Antibody Fv variants against the DRBM domain of ribonuclease 3

Target, the DRBM domain of ribonuclease 3 from Azobacteroides pseudotrichonymphae genomovar. CFP2: NFKSKLFEWCQKHKILLQFQTLENFTDNNRNVVFQIQALLNNHIAGIGIGYSKRESQQHASQMTWRKIRT

Starting Fv: VH: QVQLQESGPGLVKPSQTLSLTCSFSGFSFSSSVVIVGWIRQPSGKGLEWLAHINSKDPKDYNPSLKSRLTISKDTSKNQVSLKITSVTAADTAVYFCAHENSLYQSFDYWGQGTLVTVSS VL: DIQMTQSTSSLSASVGDRVTITCRASQSIHYLLNWYQQKPGKAVKLLIYYFSGLQSGVPSRFSGSGSGTDYTLTISSLQQEDFATYFCQQGRSLPLTFGQGTKLEIK

Backbone model:
Amino acid sequence: NFKSKLFEWCQKHKILLQFQTLENFTDNNRNVVFQIQALLNNHIAGIGIGYSKRESQQHASQMTWRKIRT
Amino acid sequence: QVQLQESGPGLVKPSQTLSLTCSFSGFSFSSSVVIVGWIRQPSGKGLEWLAHINSKDPKDYNPSLKSRLTISKDTSKNQVSLKITSVTAADTAVYFCAHENSLYQSFDYWGQGTLVTVSS
Amino acid sequence: DIQMTQSTSSLSASVGDRVTITCRASQSIHYLLNWYQQKPGKAVKLLIYYFSGLQSGVPSRFSGSGSGTDYTLTISSLQQEDFATYFCQQGRSLPLTFGQGTKLEIK
């Protein structure tokens, strides 16, 4: 679970982790799509997209985690 | 492994209907996130999206060709078909089918393409 | 419709070079930008999805970045097999649209 991994890493390193909705829109099947960015100390570190806020936050966390690991 | 293969007539005369079939394996329309789309590449031009069809039956068409396009599926055969009516030389292109991700609207797996020439 | 512009149609480079290919959308596409590689006689291959996500099986020398209307594909150390045509594509709204392509050639 990338959100949990990122949260634990941020706690260990005393970094403020926040999630901010970038936009919501409707796809071609009338499903609501959420685009959410993860911020580390108020800097955009990852962007995610999904069919729920939870899914989008997981994706944003995954993208952020890949940056941290490299 | 995901594979897609286009088949078509090779040569079509102007004003006729072009019929294309995409046969695929490694996924099926029983999945709620499966979309198959058609993209073409006219000679000397870039890629042009034509249409896509979802496993739950939504269809979308490029509005520039909408009146001439029909996309359909055969779930039992894992096939998607595209028909283009009233063809002209402008419809000469390599035609690709591709698996499409619903969230990114990216084409993550493509067939190798089939050339269709419209010539009198 | 959202037009996608690749201002460079052809780019010459040598093996080992760092190469950057740019793509501009006519309006904001909010990170829904995908990159593809096309070689003659070969199936088109997805490289980058959602502006920066690396497709499975794609070498790590490929990376993507950008925001809003401006996106880039970077090849950090060009290999012989990377000479191809590269297309961007927006996934934000229908009709789905592609850039005209950038052909990467041997210098």
């Amino acid at each position: 679970n990338f959100k949990s991994k990122l949260f634990e890493w941020c706690q260990k390193h005393k970094i403020l982790l926040q999630f901010q909705t970038l936009e919501n829109f409707t796809d071609n099947n009338r499903n609501v799509v959420f685009q959410i960015q993860a911020l580390l100390n108020n800097h955009i570190a990852g962007i995610g997209i999904g069919y729920s806020k939870r899914e989008s936050q997981q994706h944003a966390s995954q993208m952020t985690w890949r940056k941290i690991r490299t | 492994q995901v594979q897609l293969q286009e088949s078509g007539p090779g040569l079509v005369k102007p004003s006729q209907t072009l019929s294309l079939t995409c046969s695929f394996s490694g996924f099926s329309f029983s999945s709620s996130v499966v979309i198959v789309g058609w993209i073409r590449q006219p000679s000397g031009k870039g890629l042009e999206w034509l249409a896509h069809i979802n496993s739950k039956d939504p269809k979308d068409y490029n509005p520039s060709l909408k009146s001439r396009l029909t996309i359909s599926k055969d779930t039992s055969k894992n096939q998607v078909s595209l028909k283009i009516t009233s063809v002209t030389a402008a419809d000469t292109a390599v035609y690709f089918c591709a698996h499409e991700n619903s969230l990114y609207q990216s084409f993550d797996y493509w067939g190798q393409g089939t050339l269709v020439t419209v010539s009198s | 419709d959202i037009q996608m512009t690749q201002s460079t149609s052809s780019l010459s480079a040598s093996v080992g070079d760092r190469v950057t290919i740019t793509c501009r959308a006519s309006q904001s596409i909010h990170y829904l930008l995908n990159w593809y590689q096309q070689k003659p006689g070969k199936a088109v291959k997805l490289l980058i999805y959602y502006f920066s996500g690396l497709q499975s099986g794609v070498p790590s020398r490929f990376s993507g970045s950008g925001s809003g209307t401006d996106y880039t594909l970077t090849i950090s150390s060009l290999q012989q097999e990377d000479f191809a045509t590269y297309f961007c594509q927006q996934g934000r709204s229908l009709p789905l649209t592609f850039g005209q392509g950038t052909k990467l050639e041997i210098k």

The site spans target strands (including Phe25, Arg30, Val33, Gln35 and Ile47 to Gly50), loops (Glu23, Asn28, Asn29 and Tyr51) and a helical surface (His59, Met63 and Arg66). In the starting design, heavy Leu103 lies against Val33, Ile49, Gly50 and Tyr51, heavy Tyr104 meets Ile49 and His59, and light Arg92 forms a salt bridge with Glu23.

Antibody residues are marked heavy or light, and all other numbered residues belong to the target. Numbering runs sequentially along each chain. Each step makes one mutation in the parent, the best design so far. All structures and changes in binding are predictions, not measurements.

Step 1. Heavy Gln105 to Asn, in CDR-H3, leaves predicted binding about the same. The glutamine hydrogen bonds to Asn28, whereas asparagine, one methylene shorter, only grazes it. That bond seems to contribute little in this setting, and the parent keeps glutamine.

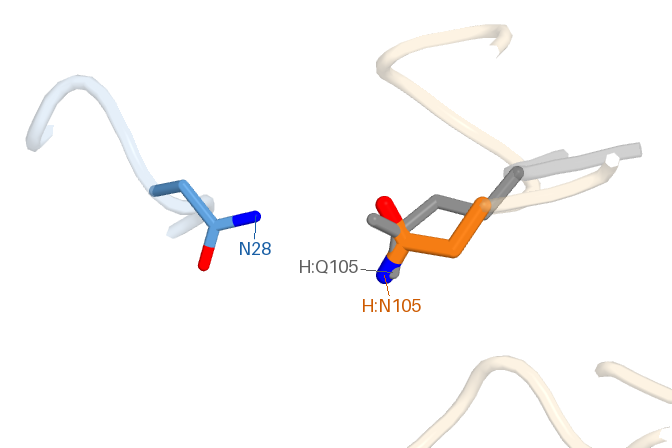
Heavy Gln105 to Asn beside Asn28, with the old side chain in gray, the new one in orange and the target in blue. Dashes in these pictures mark polar contacts in a single prediction; the text counts only contacts that most of the models share.

Step 2. Heavy His52 to Thr, in CDR-H2, is predicted to impair binding. The histidine makes only marginal contact with Asn28, and the variant cannot be placed reliably on the target, so the contacts do not explain the loss. The ring may support neighbouring loops in a way that a small branched side chain cannot. Histidine stays.

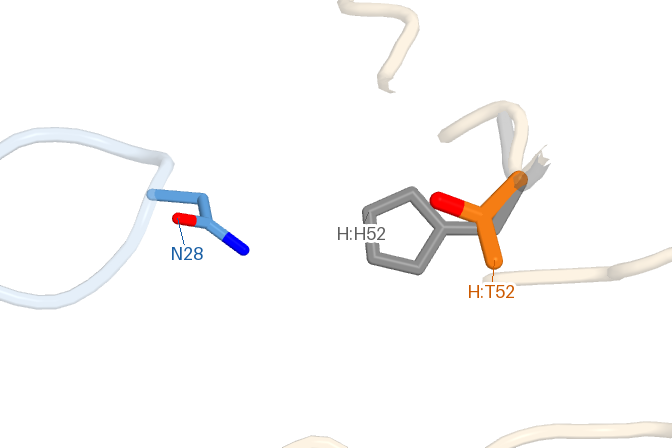
Heavy His52 to Thr near Asn28, with the variant laid onto the parent's pose.

Step 3. Heavy Asp60 to Asn, in CDR-H2, has little effect on predicted binding. Acid and amide both just brush Asn28. Elsewhere, heavy Leu103 gains a backbone hydrogen bond to Tyr51 and light Tyr50 loses its packing against Gln35. The charge appears dispensable here, and the parent is unchanged.

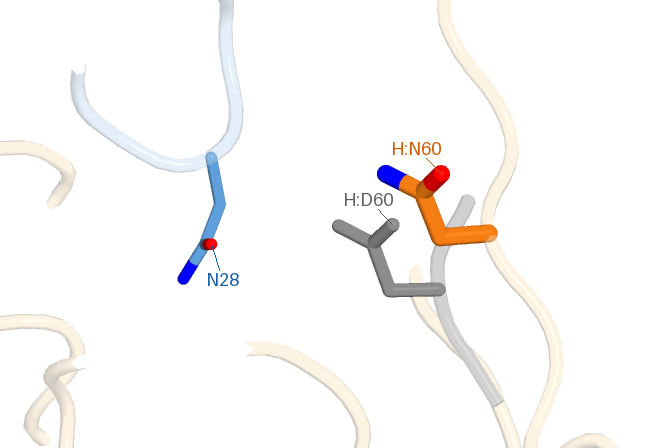
Heavy Asp60 to Asn, shown with Asn28.

Step 4. With light Tyr31 to Asp, in CDR-L1, predicted binding is weaker. The tyrosine rests against Leu22 and Ile47, while the variant has no dependable pose. A short, charged side chain is probably a poor substitute for an aromatic ring beside these hydrophobic residues. The mutation is dropped.

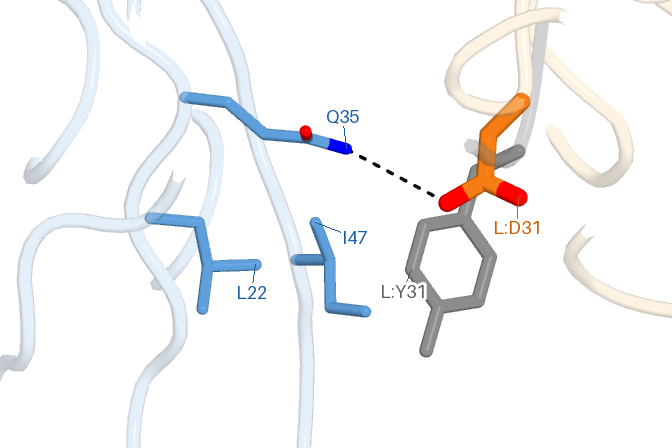
Light Tyr31 to Asp, shown with Leu22, Gln35 and Ile47.

Step 5. Light Tyr50 to Asn, in CDR-L2, makes predicted binding much weaker. The tyrosine hydrogen bonds to Gln35 and lies across Gln35, Ile47, Gly48, Ile49 and His59, bridging strand and helix. The variant's placement is uncertain, but a small amide presumably cannot cover that surface, even though it can form hydrogen bonds. Tyrosine is retained.

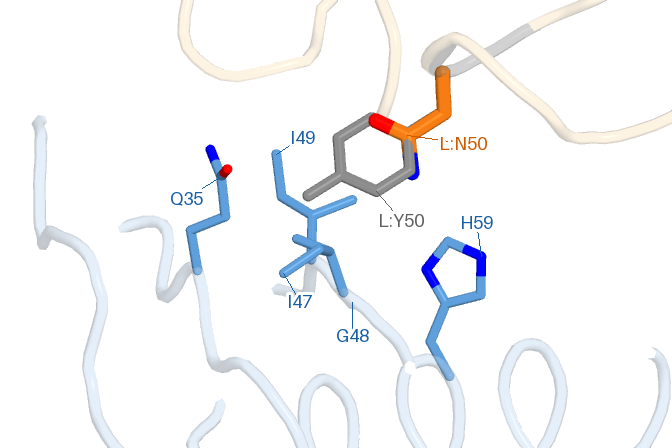
Light Tyr50 to Asn, laid onto the parent's pose, with Gln35, Ile47, Gly48, Ile49 and His59.

Step 6. Heavy Ser102 to Asp, in CDR-H3, is predicted to impair binding severely. The serine hydrogen bonds to Tyr51, and no reliable pose emerges for its replacement. Aspartate is larger and costlier to strip of water, so it may not fit where a neutral hydroxyl does. The parent keeps serine.

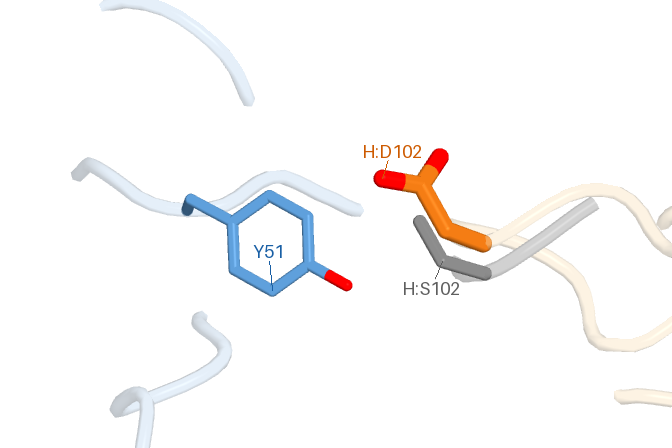
Heavy Ser102 to Asp beside Tyr51, superimposed on the parent's pose.

Step 7. Light Tyr49 to Trp, in the framework, leaves predicted binding essentially level. The tyrosine has no consistent contact with the target, while the larger indole reaches His59. The added contact brings no evident benefit, and the mutation is not carried forward.

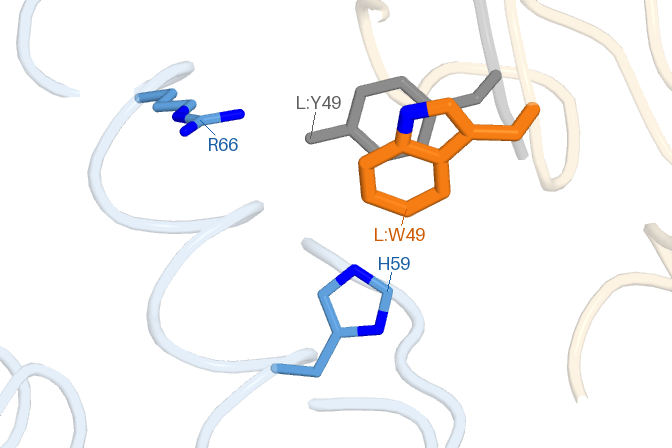
Light Tyr49 to Trp, shown with His59 and Arg66.

Step 8. Light Gly53 to Asp, in CDR-L2, is predicted to improve binding. Glycine hardly reaches Met63, whereas aspartate hydrogen bonds to His59 and forms a salt bridge with Arg66. Light Phe51 also gains packing against Met63, and heavy Leu103 a backbone hydrogen bond to Tyr51. In exchange, light His30 loses its hydrogen bond to Glu23, light Tyr31 its contact with Leu22, and light Tyr50 its packing against Gln35. The carboxylate's hold on the helix probably outweighs those losses. This variant becomes the parent.

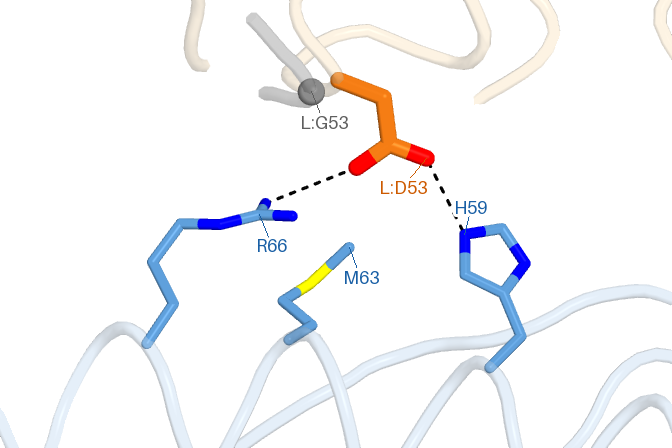
Light Gly53 to Asp, shown with His59, Met63 and Arg66.

Step 9. Light Asp53 to Glu makes no appreciable difference to predicted binding. Glutamate preserves the His59 hydrogen bond and the Arg66 salt bridge and adds packing against His59, while heavy His52 settles against Asn28. The position seems to accept a carboxylate at either length. Aspartate remains in the parent.

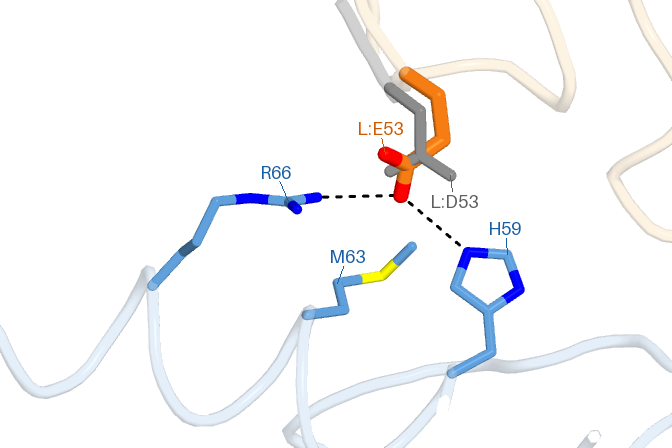
Light Asp53 to Glu, shown with His59, Met63 and Arg66.

Step 10. After heavy Ile35 to His, in CDR-H1, predicted binding is weaker. Both side chains only skim Asn29, but hydrogen bonds from heavy Asn54 to Asn29 and from heavy Ser102 to Tyr51 disappear. Light Asp53 also replaces light Phe51 against Met63. The polar ring may disturb the packing that positions nearby loops, and isoleucine is kept.

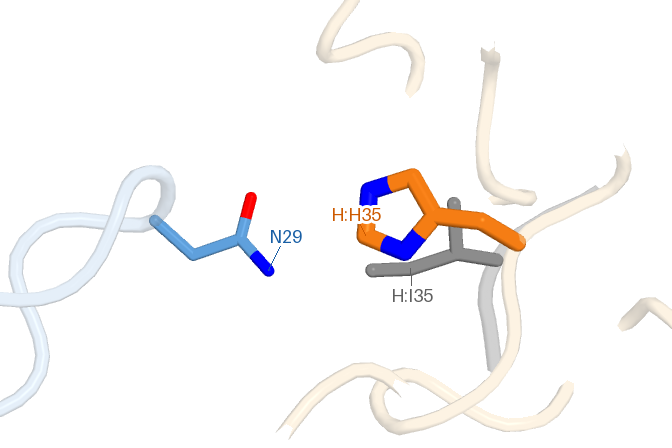
Heavy Ile35 to His, shown with Asn29.

Step 11. Light Tyr31 to Asn is predicted to impair binding greatly. The tyrosine sits against Ile47, which asparagine scarcely reaches. Light His30 also loses its backbone hydrogen bond to Gln35, light Leu32 leaves Ile49, and light Phe51 leaves Met63. Since this replacement is neutral, the missing ring is a likelier common cause here and in step 4 than charge alone. The parent stands.

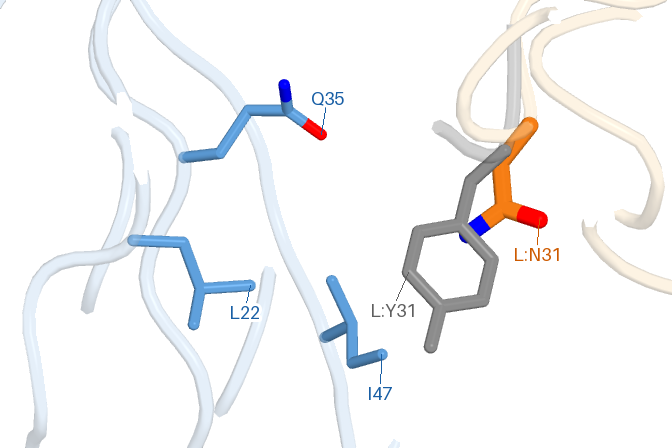
Light Tyr31 to Asn, shown with Leu22, Gln35 and Ile47.

Step 12. Light Leu32 to Lys, in CDR-L1, weakens predicted binding. Lysine contacts Phe25 and Ile49 as leucine does, but probably pays for bringing a charge to a hydrophobic patch. Heavy Gln105 loses its hydrogen bond to Asn28, while light His30 gains one to Glu23 and heavy Ser102 gains a backbone bond to Tyr51. Leucine stays.

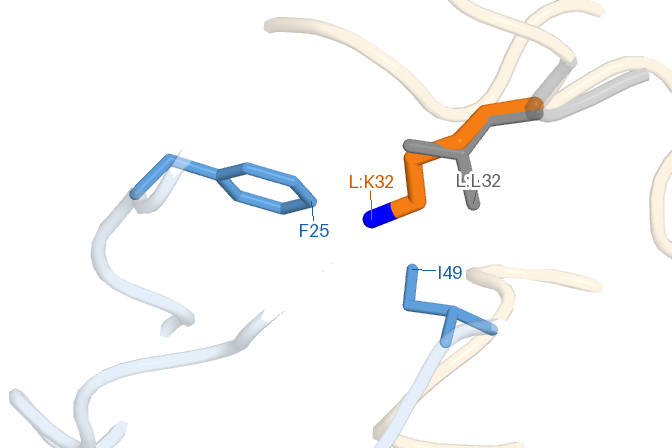
Light Leu32 to Lys, shown with Phe25 and Ile49.

Step 13. Heavy Asp60 to Asn, now in the parent carrying light Asp53, again leaves predicted binding about the same. Either residue makes only glancing contact with Asn28, and no other contacts change. The result agrees with step 3, and aspartate is retained.

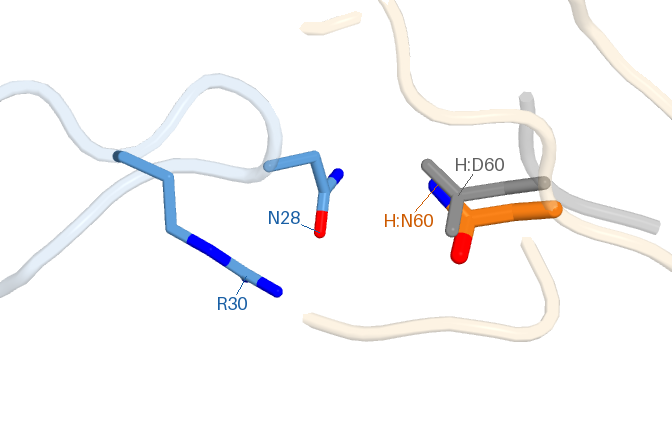
Heavy Asp60 to Asn, shown with Asn28 and Arg30.

Step 14. With light Asp53 to Thr, predicted binding is weaker. Threonine has no lasting target contact, so the links to His59 and Arg66 are gone, and light Tyr50 comes away from Ile47. Heavy His52 gains packing and heavy Glu100 a hydrogen bond at Asn28, and light His30 bonds to Glu23, but these apparently do not compensate. Together with steps 8 and 9, this points to the value of the carboxylate, which the parent keeps.

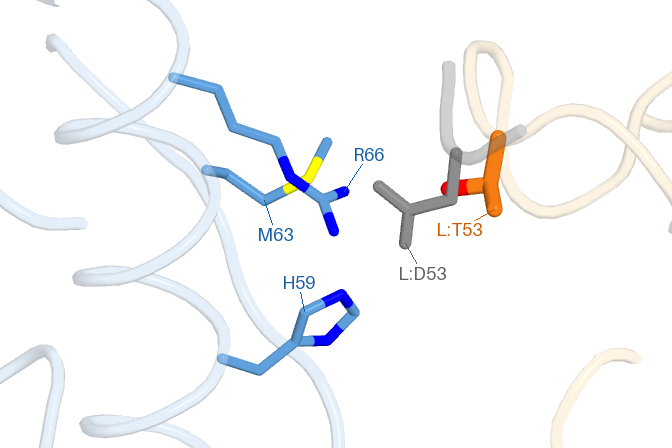
Light Asp53 to Thr, shown with His59, Met63 and Arg66.

Step 15. Light Tyr31 to Asp, repeated in the current parent, makes predicted binding much weaker. Aspartate trades the ring's contact with Ile47 for a hydrogen bond to Gln35. The salt bridge from light Arg92 to Glu23 and the backbone bond from heavy Leu103 to Tyr51 are also lost. A polar contact seems unable to replace the hydrophobic one, and tyrosine stays.

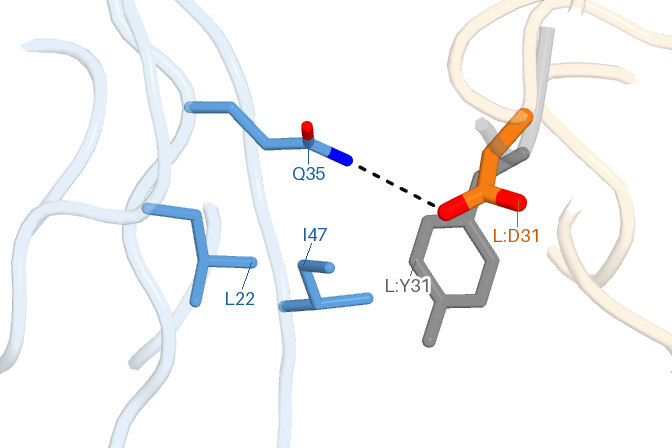
Light Tyr31 to Asp near Leu22, Gln35 and Ile47.

Step 16. Light His30 to Leu, in CDR-L1, is predicted to impair binding. The backbone hydrogen bond to Gln35 survives, but the packing against Glu23 does not. Light Leu32 also loses Ile49, and Met63 meets light Asp53 instead of light Phe51. A polar imidazole is plausibly a better neighbour for the target's acid than an aliphatic chain. The mutation is set aside.

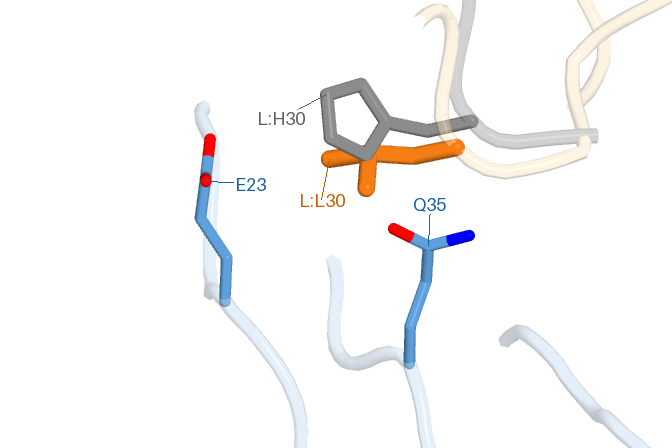
Light His30 to Leu, shown with Glu23 and Gln35.

Step 17. With heavy Pro58 to Glu, in CDR-H2, predicted binding is stronger. Proline makes no persistent target contact, whereas glutamate lies against Arg30. Heavy Ile35 and heavy His52 now pack against Asn28, and heavy Lys56 hydrogen bonds to the backbone of Asn29. The glutamate shows no salt bridge, but general charge attraction may help, as may freeing the backbone from proline's constraint. This variant becomes the parent.

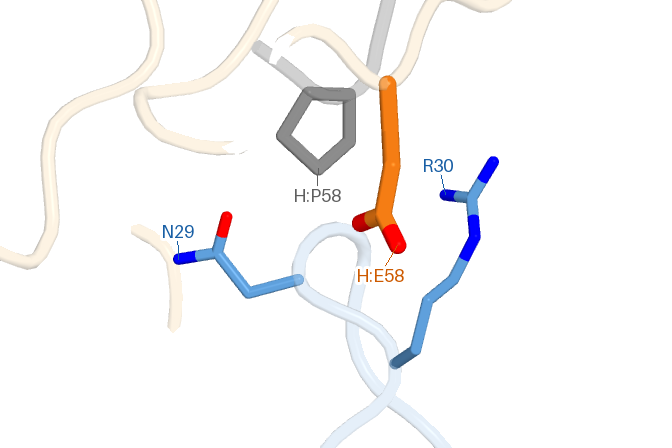
Heavy Pro58 to Glu, shown with Asn29 and Arg30.

Step 18. Heavy Val33 to Gly, in CDR-H1, is predicted to improve binding. Valine's packing against Asn29 gives way to a backbone hydrogen bond with the same residue, and light Ser52 gains a hydrogen bond to Arg66. Removing the branched side chain may let the main chain approach this polar loop more closely. The mutation is carried forward.

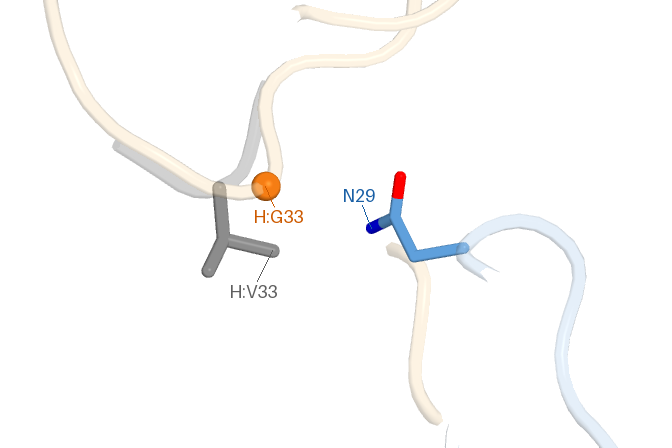
Heavy Val33 to Gly, shown with Asn29.

The best design overall combines light Gly53 to Asp, heavy Pro58 to Glu and heavy Val33 to Gly. Its predicted binding is much stronger than that of the start, and its interface is modelled with confidence.

Final Fv: VH: QVQLQESGPGLVKPSQTLSLTCSFSGFSFSSSGVIVGWIRQPSGKGLEWLAHINSKDEKDYNPSLKSRLTISKDTSKNQVSLKITSVTAADTAVYFCAHENSLYQSFDYWGQGTLVTVSS VL: DIQMTQSTSSLSASVGDRVTITCRASQSIHYLLNWYQQKPGKAVKLLIYYFSDLQSGVPSRFSGSGSGTDYTLTISSLQQEDFATYFCQQGRSLPLTFGQGTKLEIK

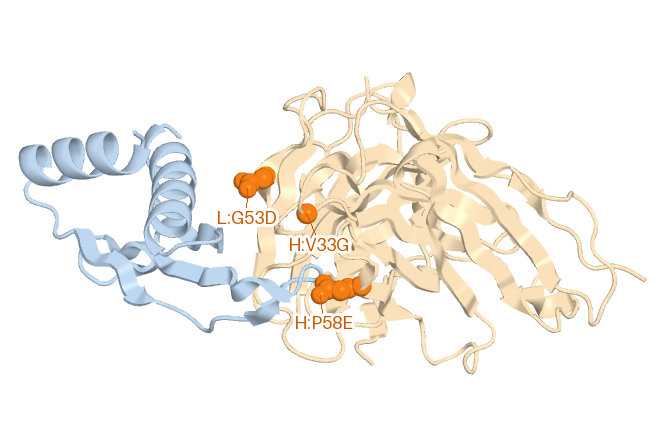
The whole final complex, with the target in pale blue, the binder in pale orange and the side chains that differ from the start as orange spheres.

Against this target, the predictions favor aromatic and aliphatic cover over the hydrophobic strands: light Tyr50 across Ile47 to Ile49, light Tyr31 on Ile47 and light Leu32 on Phe25. Beside that patch they favor small, neutral heavy Ser102 at Tyr51, and histidine over leucine at light position 30. Heavy Leu103, heavy Tyr104 and light Arg92 also contact the target in the final model, though no step tests them.

At the helix, the predictions favor an acid, Asp or Glu, at light position 53 to engage His59 and Arg66. Around Asn28 to Arg30, they favor heavy Gly33 for its backbone contact and heavy Glu58 beside the arginine, with heavy Ile35 and heavy His52 left in place. Heavy Asp60 forms a salt bridge with Arg30 in the final model, so its tolerance of asparagine in earlier parents may no longer hold.

The changes to avoid most, going by predicted binding, are replacing light Tyr31 or light Tyr50 with a short polar residue and putting aspartate at heavy position 102. Lysine against Phe25 and Ile49 is also disfavored, as is giving up the acid that faces Arg66.